Recognition of a PhoU domain-containing protein by a helical minibinder

A phenylalanine on a loop marked the largely helical site on this target, a PhoU domain-containing protein from Pseudomonadota. An 84-residue minibinder met it with two of its three helices, covering adjacent hydrophobic residues and a charged rim. All structures and binding outcomes here were predicted by computation, and none was measured.

Target sequence: MKQRKPWWLKAWEMIVPPMTDFHALLGEQAENLEAASKALQEYLEENDPALAAPVKEHVRAGHQLRQRNLALLHKNFITPIDREDIYTLAMNIDHILDYLKNTVREVEVLQVEPDHWMQKMAEQLSIGAGVLRQGLKLLQDGMADQVPSSMTTHHQERHIEALYRDALAEMFGGEEYRLLSESSSDPSGRECLQFVISRIKRREVYRHLSNAADRLDHAGEALRDISVKYE

Starting binder: MSIKDDDFDEALAIKTAEDGNGGGKDAKDIIKRLFRRFDDDINDIFDDIDDDDDDDDDIKKRKKYYKKMIDQAKKALEKLLKKQ

Here is the predicted structure of the unmutated complex.
């Protein structure tokens, strides 16, 4: 039985506006995040400058969703979810979008060639964003008890952390060292500068993706906390 | 938050240094911090490998080689920044 509106509640709604459905509103933020993450993944895989614009537009749209949702939170005196939990989840999702945007901006400004590490990290972010979206769908459908087992965002975060460490270790790999050290001449100061700058560029992109993963894990934790409180 | 602005300033400083332009005092300070951070990454990565591996001589030679490259890169950068 899904009936929830007794006569006194219908009378009350004629005086007080209906309560805002924050499960649906947060769900819109998560859907936007998944779209932005998939757009970033495509941008890095295709290496097409024109694909930067869809990422930036999804991020801008997501910031507007967060702004709207927090305004509605401030306006509502009674919420079915703890107000602090709504705020925390909305802000964590919004922070992920910032790291996605900064990834695109760094690739553009520094003219970085996407590599397979960046592509694998973006793939894992897309998977984690999908997990978050599905968790919010479960809450919306009244299945809060299924969220903790479905919320695997810490797996994506740990996978990206491992990818980050492997990417850094490759920068200092034995094969490249052997090729460079067996060269007939030592590199010039300018060649050393170009070598170091090229690696700093890639490291900054990896760092943004790793930071996005950390925020994704925090968003998953916030959603898990909501699910335990409000089944 | 100012963290997002700092990341963009770092990218701009890297681009300026790559182009051979000195930039202002703030750009020079940003570049020095980036090189220090990169140098720390080398230490962290090689410390992780060294703890798990028995062939230490190859690892130590490799670390020394890359540290030397960073030092040479720093010197080259300083020369470029002084030419303005």
């Amino acid at each position: 039985m899904k009936q929830r509106k007794p006569w006194w509640l219908k009378a009350w709604e004629m005086i007080v506006p209906p309560m805002t459905d924050f499960h649906a509103l947060l769900g819109e933020q998560a859907e936007n995040l998944e779209a932005a993450s998939k757009a970033l993944q495509e941008y890095l895989e295709e290496n097409d400058p024109a694909l930067a614009a869809p990422v930036k537009e999804h991020v801008r749209a997501g910031h507007q969703l967060r702004q709207r949702n927090l305004a509605l939170l401030h306006k509502n005196f009674i919420t079915p979810i703890d107000r602090e939990d709504i705020y925390t989840l909305a802000m964590n999702i919004d922070h992920i979008l910032d790291y996605l945007k900064n990834t695109v901006r760094e690739v553009e400004v520094l003219q970085v060639e996407p590599d397979h590490w960046m592509q694998k990290m973006a793939e894992q972010l897309s998977i984690g964003a999908g997990v978050l979206r599905q968790g919010l769908k479960l809450l919306q459908d009244g299945m809060a008890d299924q969220v903790p087992s479905s919320m695997t965002t810490h797996h994506q975060e740990r996978h990206i952390e491992a990818l980050y460490r492997d990417a850094l270790a490759e920068m200092f790999g034995g094969e490249e060292y052997r090729l460079l050290s067996e060269s007939s001449s030592d590199p010039s100061g300018r060649e050393c500068l170009q070598f170091v700058i090229s690696r700093i560029k890639r490291r900054e992109v990896y760092r943004h993706l790793s930071n996005a993963a950390d925020r994704l894990d925090h968003a998953g934790e916030a959603l898990r906390d909501i699910s335990v409180k409000y089944e | 938050m100012s963290i997002k602005d700092d990341d963009f300033d770092e990218a701009l400083a890297i681009k300026t240094a790559e182009d051979g332009n000195g930039g202002g005092k703030d750009a020079k300070d940003i570049i020095k911090r980036l090189f220090r951070r990169f140098d720390d990454d080398i230490n962290d990565i090689f410390d992780d490998i060294d703890d798990d591996d028995d062939d230490d001589d190859d690892i130590k030679k490799r670390k020394k080689y890359y540290k030397k490259m960073i030092d040479q890169a720093k010197k080259a950068l300083e020369k470029l920044l002084k030419k303005q």

Each round was compared with the incumbent, the best design up to that point. Residues numbered up to 84 belong to the binder, and all higher numbers to the target.

Round 1. In the variant with lysine 4 to asparagine and tyrosine 66 to histidine, the predicted interaction was preserved, and the starting design remained the incumbent. On helix 1, Asn4 hydrogen-bonded to Asp98 and Asn102, which lysine had only grazed. On helix 3, His66 kept tyrosine's contact with Phe172 but lost Tyr177, Phe195 and the backbone hydrogen bonds. Gain and loss may have cancelled.

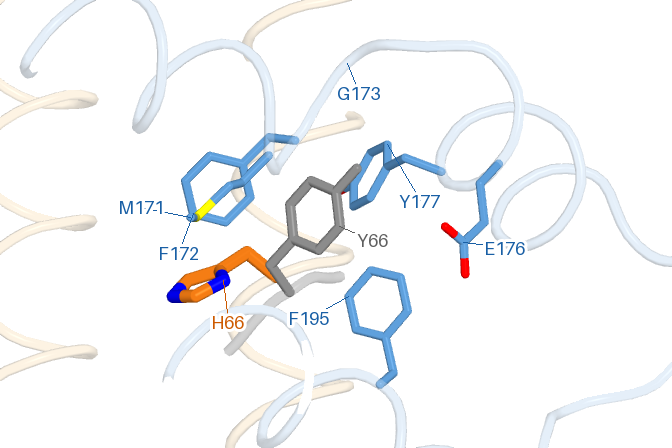
Tyrosine 66 to histidine near Phe172, Tyr177 and Phe195, with the old side chain gray, the new one orange and target residues blue. Only one of the repeated predictions is pictured each time, with dashes for its possible hydrogen bonds; the text follows the consensus of the predictions, so the two can differ.

Round 2. Leucine 34 to methionine and arginine 62 to serine were evaluated together, and the prediction was strongly unfavorable. No reliable pose emerged. Leu34, on helix 2, had been marginal, whereas Arg62, on helix 3, had hydrogen-bonded to the Phe172 backbone and lain against Gly173, Gly174 and Tyr177. Serine was probably too short to do the same.

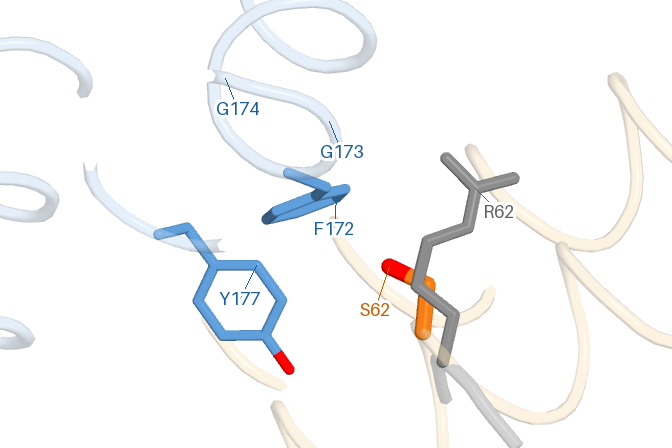
Arginine 62 to serine beside Phe172, Gly173, Gly174 and Tyr177.

Round 3. Relative to the incumbent, alanine 11 to lysine with tyrosine 66 to leucine greatly weakened the modelled association. Leu66 kept tyrosine's packing partners but not its hydrogen bonds. Lys11 still touched Leu110 and added a salt bridge to Glu106, yet Asp7 and Glu10 both lost theirs to Arg207. A long side chain in alanine's place may have dislodged helix 1.

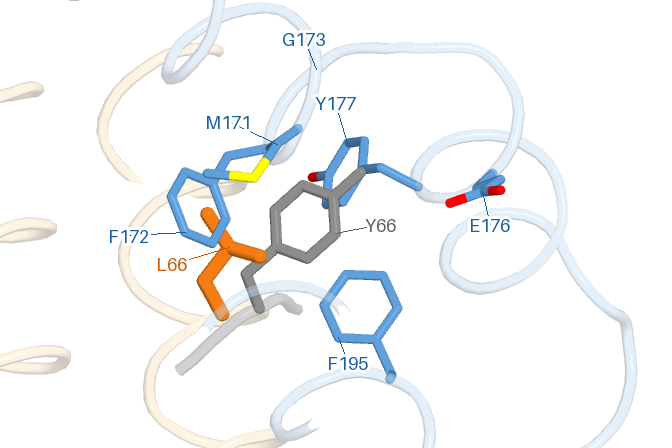
Tyrosine 66 to leucine near Phe172, Tyr177 and Phe195.

Round 4. The binder with tyrosine 65 to threonine and leucine 80 to alanine was predicted to underperform the incumbent by a wide margin. Thr65 retained Tyr177 but no longer reached Leu180 or Ser181, and Ala80 gave up a faint contact with Leu193. Arg62 also lost its hydrogen bond. Both changes removed bulk and favored no new contact of their own, so the cost could not be apportioned.

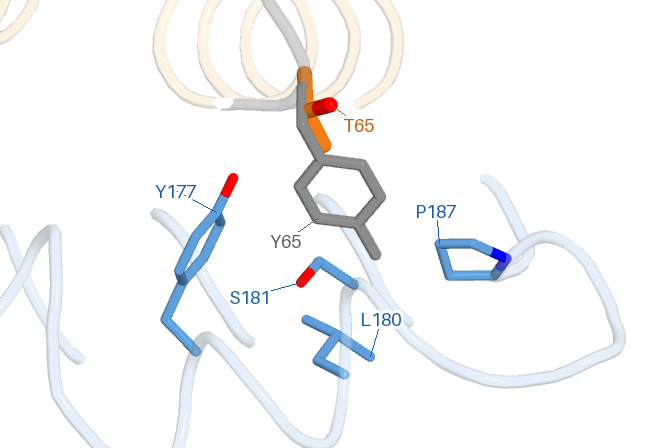
Tyrosine 65 to threonine beside Tyr177, Leu180 and Ser181.

Round 5. With arginine 37 to proline and leucine 80 to methionine, the computed interface was likely worse than the incumbent's. Met80 settled against Leu193, but Pro37 forfeited a salt bridge to Glu204, and helix 1 again lost its pairings with Arg207. Proline lacks the amide hydrogen that a helix needs and may have distorted helix 2.

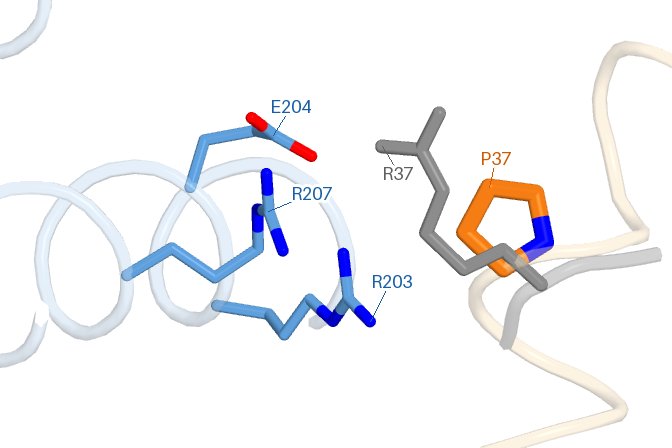
Arginine 37 to proline near Arg203, Glu204 and Arg207.

Round 6. In the variant with aspartate 7 to asparagine and aspartate 41 to glutamate, the predicted interaction was strengthened, and this design became the incumbent. Asn7 gave up the salt bridge to Arg207 but stayed against His208, adding a hydrogen bond through the backbone. On helix 2, Glu41 kept the salt bridge to Arg203 and, being one methylene longer, also hydrogen-bonded to Tyr164. Either change could have supplied the gain.

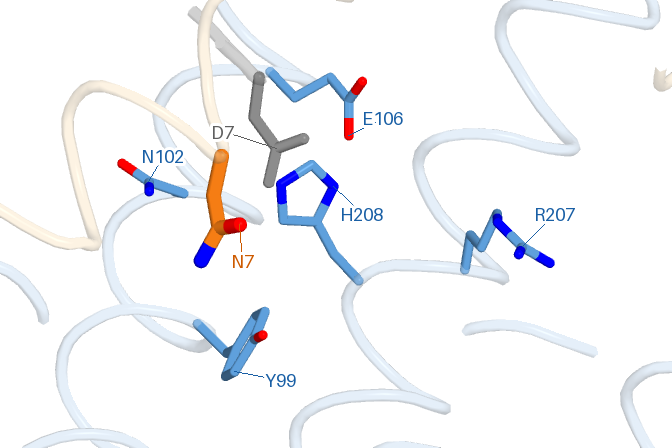
Aspartate 7 to asparagine near Arg207 and His208.

Round 7. Isoleucine 14 to valine and aspartate 44 to tyrosine were assessed as a pair, and the prediction was unfavorable. Tyr44 rested on Arg165, which aspartate had scarcely reached. Val14 kept Leu110 and Lys201 but fell short of Ile200, suggesting that helix 1 needed more hydrophobic reach there.

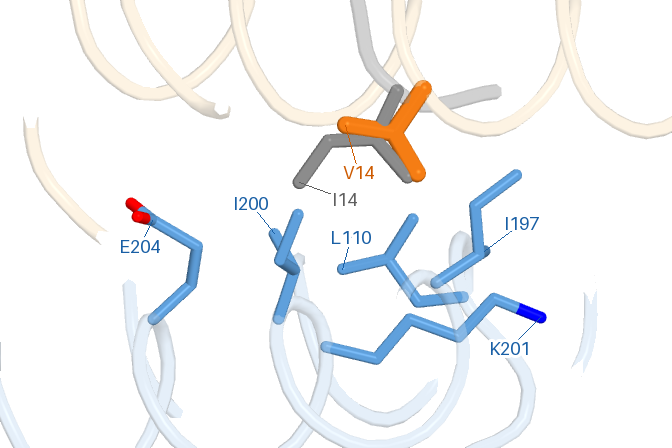
Isoleucine 14 to valine among Leu110, Ile200 and Lys201.

Round 8. Against the incumbent, isoleucine 14 to leucine with tyrosine 66 to glutamine strengthened the modelled association, and both were carried forward. Leu14 released Lys201 but held Leu110 and Ile200, both good partners for an aliphatic side chain. Gln66 retained only Phe172, so the aromatic ring was evidently dispensable. Elsewhere, Glu18 gained a backbone hydrogen bond with Gln194, Ile42 reached Leu168, and Arg37 no longer crowded the like charges of Arg203 and Arg207. The benefit may have come from this resettling.

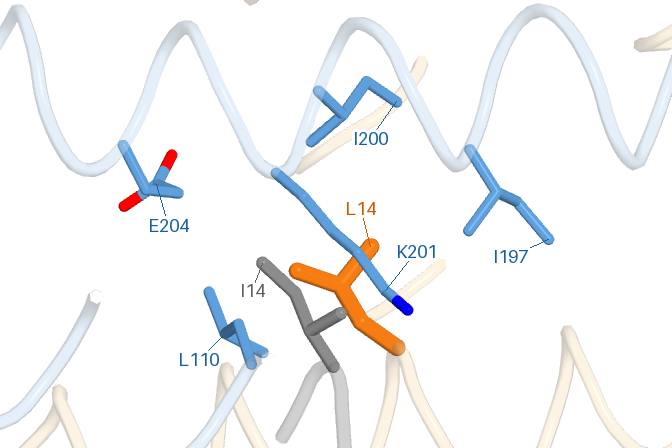
Isoleucine 14 to leucine among Leu110, Ile200 and Lys201.

Round 9. The binder with glutamate 18 to alanine and arginine 62 to isoleucine was expected to underperform the incumbent. Ala18 kept the backbone bond with Gln194 but lost the Ile197 contact and the Lys201 salt bridge. Arg62 had by then been donating a hydrogen bond to the Ala169 backbone, which isoleucine's hydrocarbon side chain could not replace.

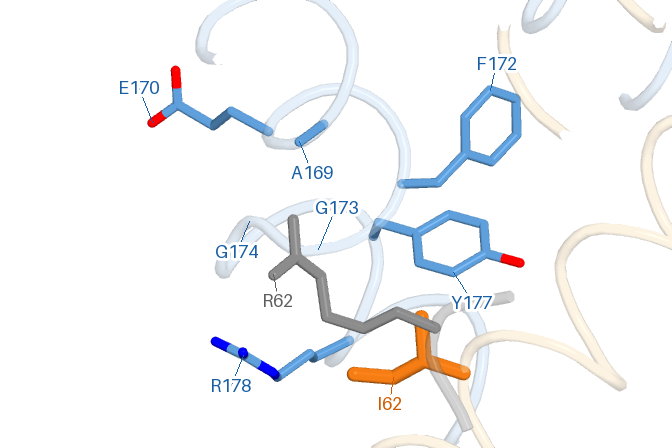
Arginine 62 to isoleucine near Ala169, Phe172, Tyr177 and Arg178.

Round 10. For isoleucine 3 to glutamate with lysine 61 to arginine, the computed interface was likely equal to the incumbent's, and neither change was kept. These positions, in the opening loop and helix 3, made no lasting contact with the target before or after, which probably explained their tolerance.

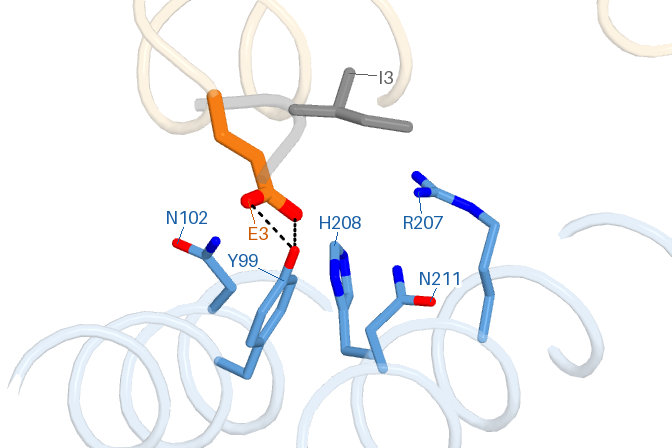
Isoleucine 3 to glutamate, shown with Tyr99, Asn102 and His208.

Round 11. In the variant with arginine 37 to aspartate and glutamine 72 to arginine, the predicted interaction was preserved, and the incumbent stood. Asp37 only brushed Arg203, where arginine had no longer held any steady contact. On helix 3, Arg72 kept Cys192 and added a salt bridge to Asp186 and a hydrogen bond to the Pro187 backbone. Such peripheral bonds may have done little more than replace bonds to water.

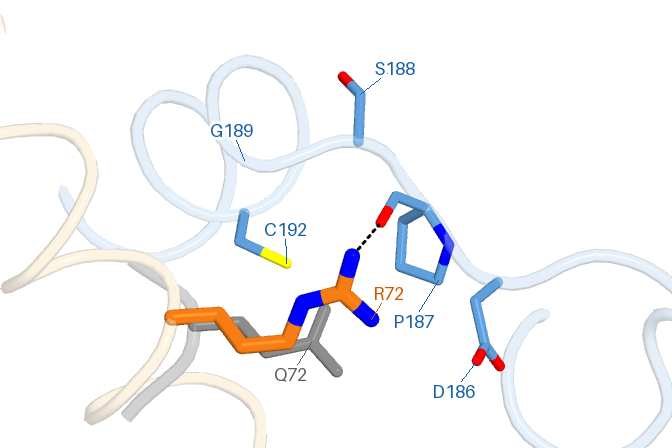
Glutamine 72 to arginine beside Asp186, Pro187 and Cys192.

Round 12. Phenylalanine 38 to leucine was evaluated with glutamine 72 to arginine, and the prediction was strongly unfavorable. From helix 2, Phe38 had filled the space among Met171, Phe172, Val196, Arg199, Ile200 and Arg203, whereas leucine reached only Phe172 and Ile200. Arg72 touched Pro187 and Cys192, this time without the salt bridge. Since round 11 had tolerated that arginine, the missing ring was the likelier cause.

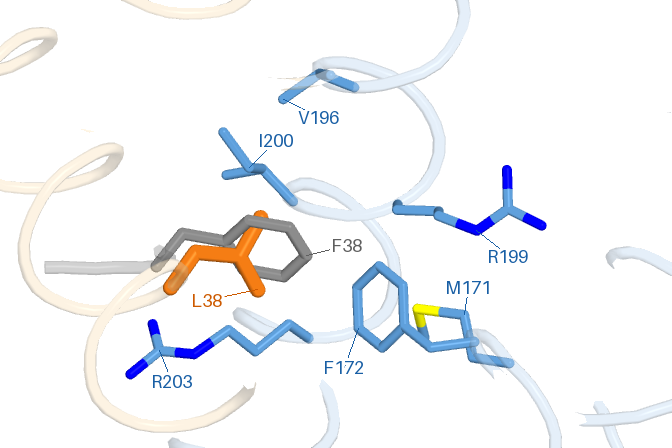
Phenylalanine 38 to leucine among Phe172, Val196, Arg199 and Ile200.

Round 13. Relative to the incumbent, isoleucine 45 to aspartate with isoleucine 70 to tryptophan severely weakened the predicted association. The variant found no dependable placement on the target. Ile45 had lain against Arg165, Leu168 and Ala169, and Ile70 against Phe172. A charge on the first, largely nonpolar patch or a bulky ring at the second could have been responsible.

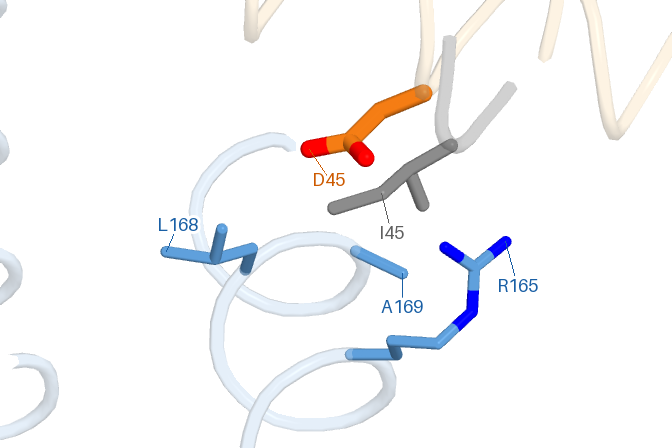
Isoleucine 45 to aspartate, laid onto the earlier design's pose beside Arg165, Leu168 and Ala169.

Round 14. The binder with tyrosine 65 to glutamine and methionine 69 to valine was predicted to match the incumbent, which was retained. Gln65 traded Tyr177 for Ser181. Val69 lost Tyr177 and Phe195 but kept Phe172, Leu180 and Cys192, while Ala73 gained Leu193. This part of helix 3 apparently tolerated some trimming.

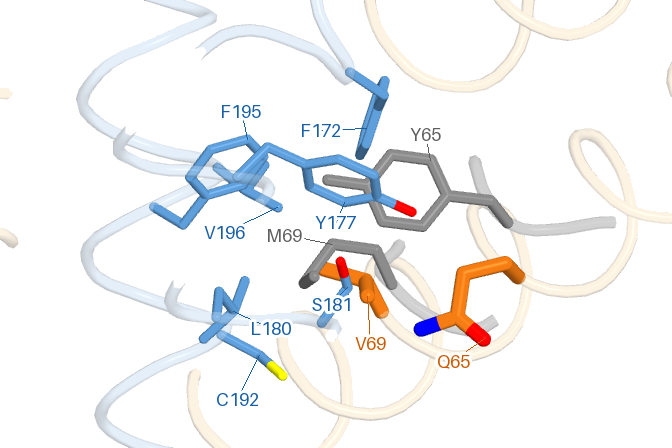
Methionine 69 to valine and tyrosine 65 to glutamine near Phe172, Tyr177, Leu180 and Cys192.

Round 15. With leucine 14 to methionine and alanine 73 to methionine, the computed interface was likely far worse than the incumbent's. No convincing complex was obtained. Leu14 had bridged Leu110 and Ile200, and Ala73 had sat close against Cys192 and Val196. Methionine plausibly overfilled the space at 73, although the change at 14 could not be excluded.

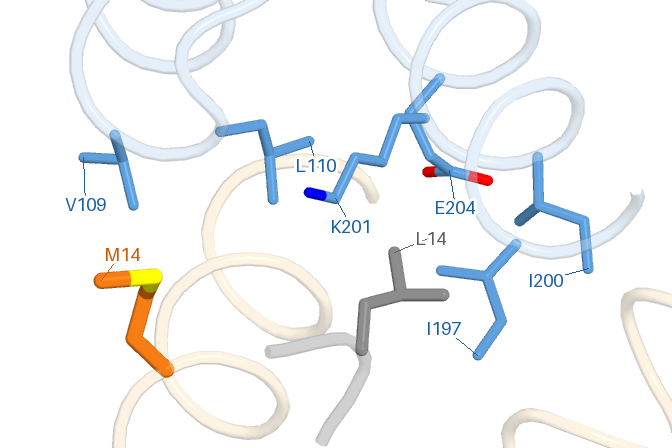
Leucine 14 to methionine, laid onto the earlier design's pose near Leu110 and Ile200.

Round 16. In the variant with glutamate 18 to arginine and leucine 34 to glutamine, the predicted interaction was weakened. Gln34 made a hydrogen bond to Glu204, which leucine had barely approached. Arg18, however, set a positive charge beside Lys201 in place of a salt bridge. Together with round 9, this suggested a preference for an acid at 18.

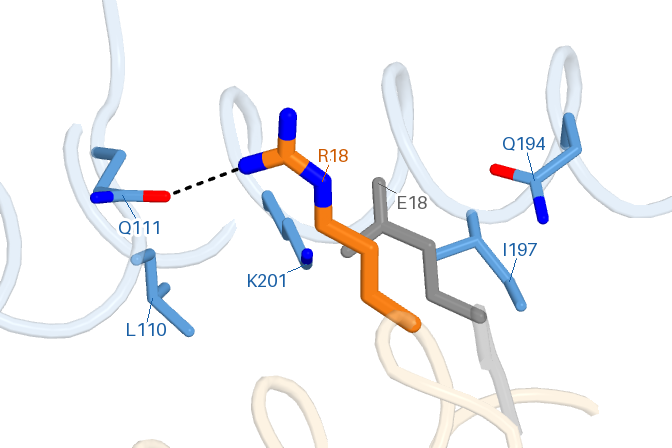
Glutamate 18 to arginine near Gln194, Ile197 and Lys201.

Round 17. Leucine 34 to arginine and arginine 62 to glutamine were examined together, and the prediction was strongly unfavorable. Arg34 paired with Glu204, but Glu10 lost its salt bridge to Arg207 and Glu18 its bond with Gln194. Gln62 exchanged the Ala169 hydrogen bond for bonds with Phe172 and Tyr177. The new contacts did not explain so large a decline, though Arg34 may have disturbed helix 1.

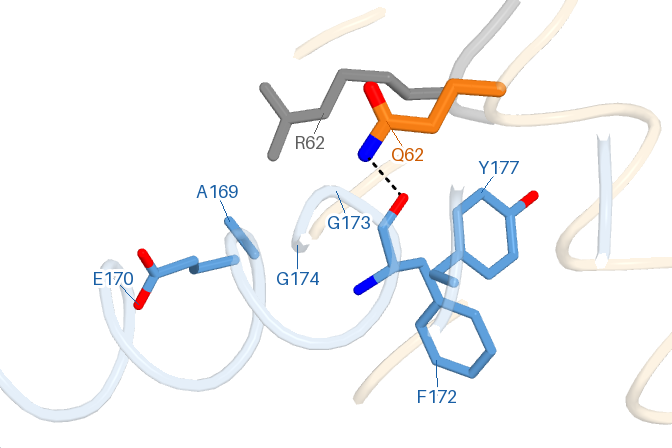
Arginine 62 to glutamine near Ala169, Phe172 and Tyr177.

Round 18. Compared with the incumbent, glutamate 41 to aspartate with tyrosine 65 to phenylalanine weakened the modelled association. Asp41 still bonded to Tyr164 and Arg203 but no longer packed against the tyrosine. Phe65 spread from Tyr177 onto Leu180, Ser181 and Pro187, while Met69 lost Phe172. The result was consistent with a preference for glutamate at 41, without isolating it.

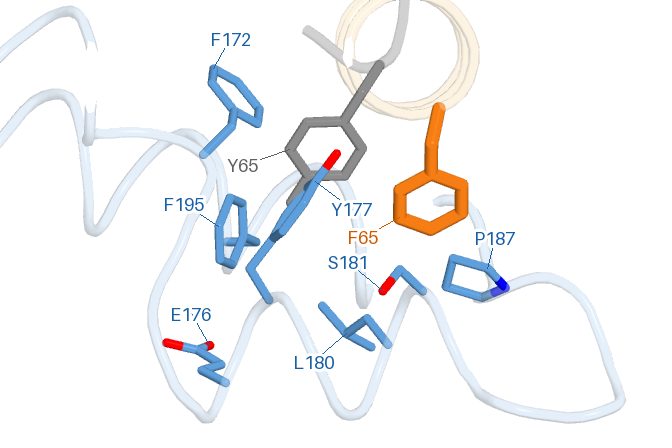
Tyrosine 65 to phenylalanine beside Tyr177, Leu180, Ser181 and Pro187.

The round 8 design was the best overall, carrying Asn7, Leu14, Glu41 and Gln66. Its interface was confidently modelled, and its predicted binding was far better than that of the starting design.

Final binder: MSIKDDNFDEALALKTAEDGNGGGKDAKDIIKRLFRRFDDEINDIFDDIDDDDDDDDDIKKRKKYQKKMIDQAKKALEKLLKKQ

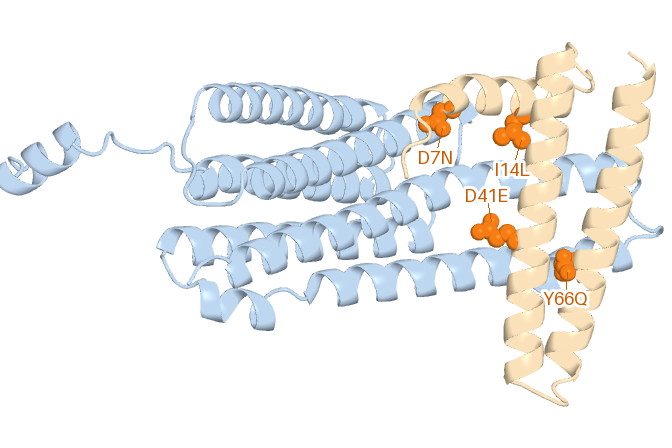
The final complex, with the target pale blue, the binder pale orange and the side chains that differ from the start as orange spheres.

The predictions favored a hydrophobic center around the target's Phe172, Leu193, Val196 and Ile200. The binder supplied it with phenylalanines at 35 and 46, isoleucines at 42, 45 and 70 and, most clearly, the ring of Phe38. Leucine suited position 14, between Leu110 and Ile200, while alanine suited the close approaches at 11 and 73. Position 66 needed no ring, and 69 accepted methionine or valine. At the rim, the favored designs had glutamate at 18 facing Lys201, glutamate at 41 reaching Tyr164 and Arg203, and arginine at 62 bonding to the target's backbone.

Because changes came in pairs, the cautions remained inferences. The predictions argued against shrinking 14 or 38, enlarging 11 or 73, placing a charge at 45 or proline in helix 2, and replacing Glu18, Leu34 or Arg62. New salt bridges at the edge brought no evident predicted gain.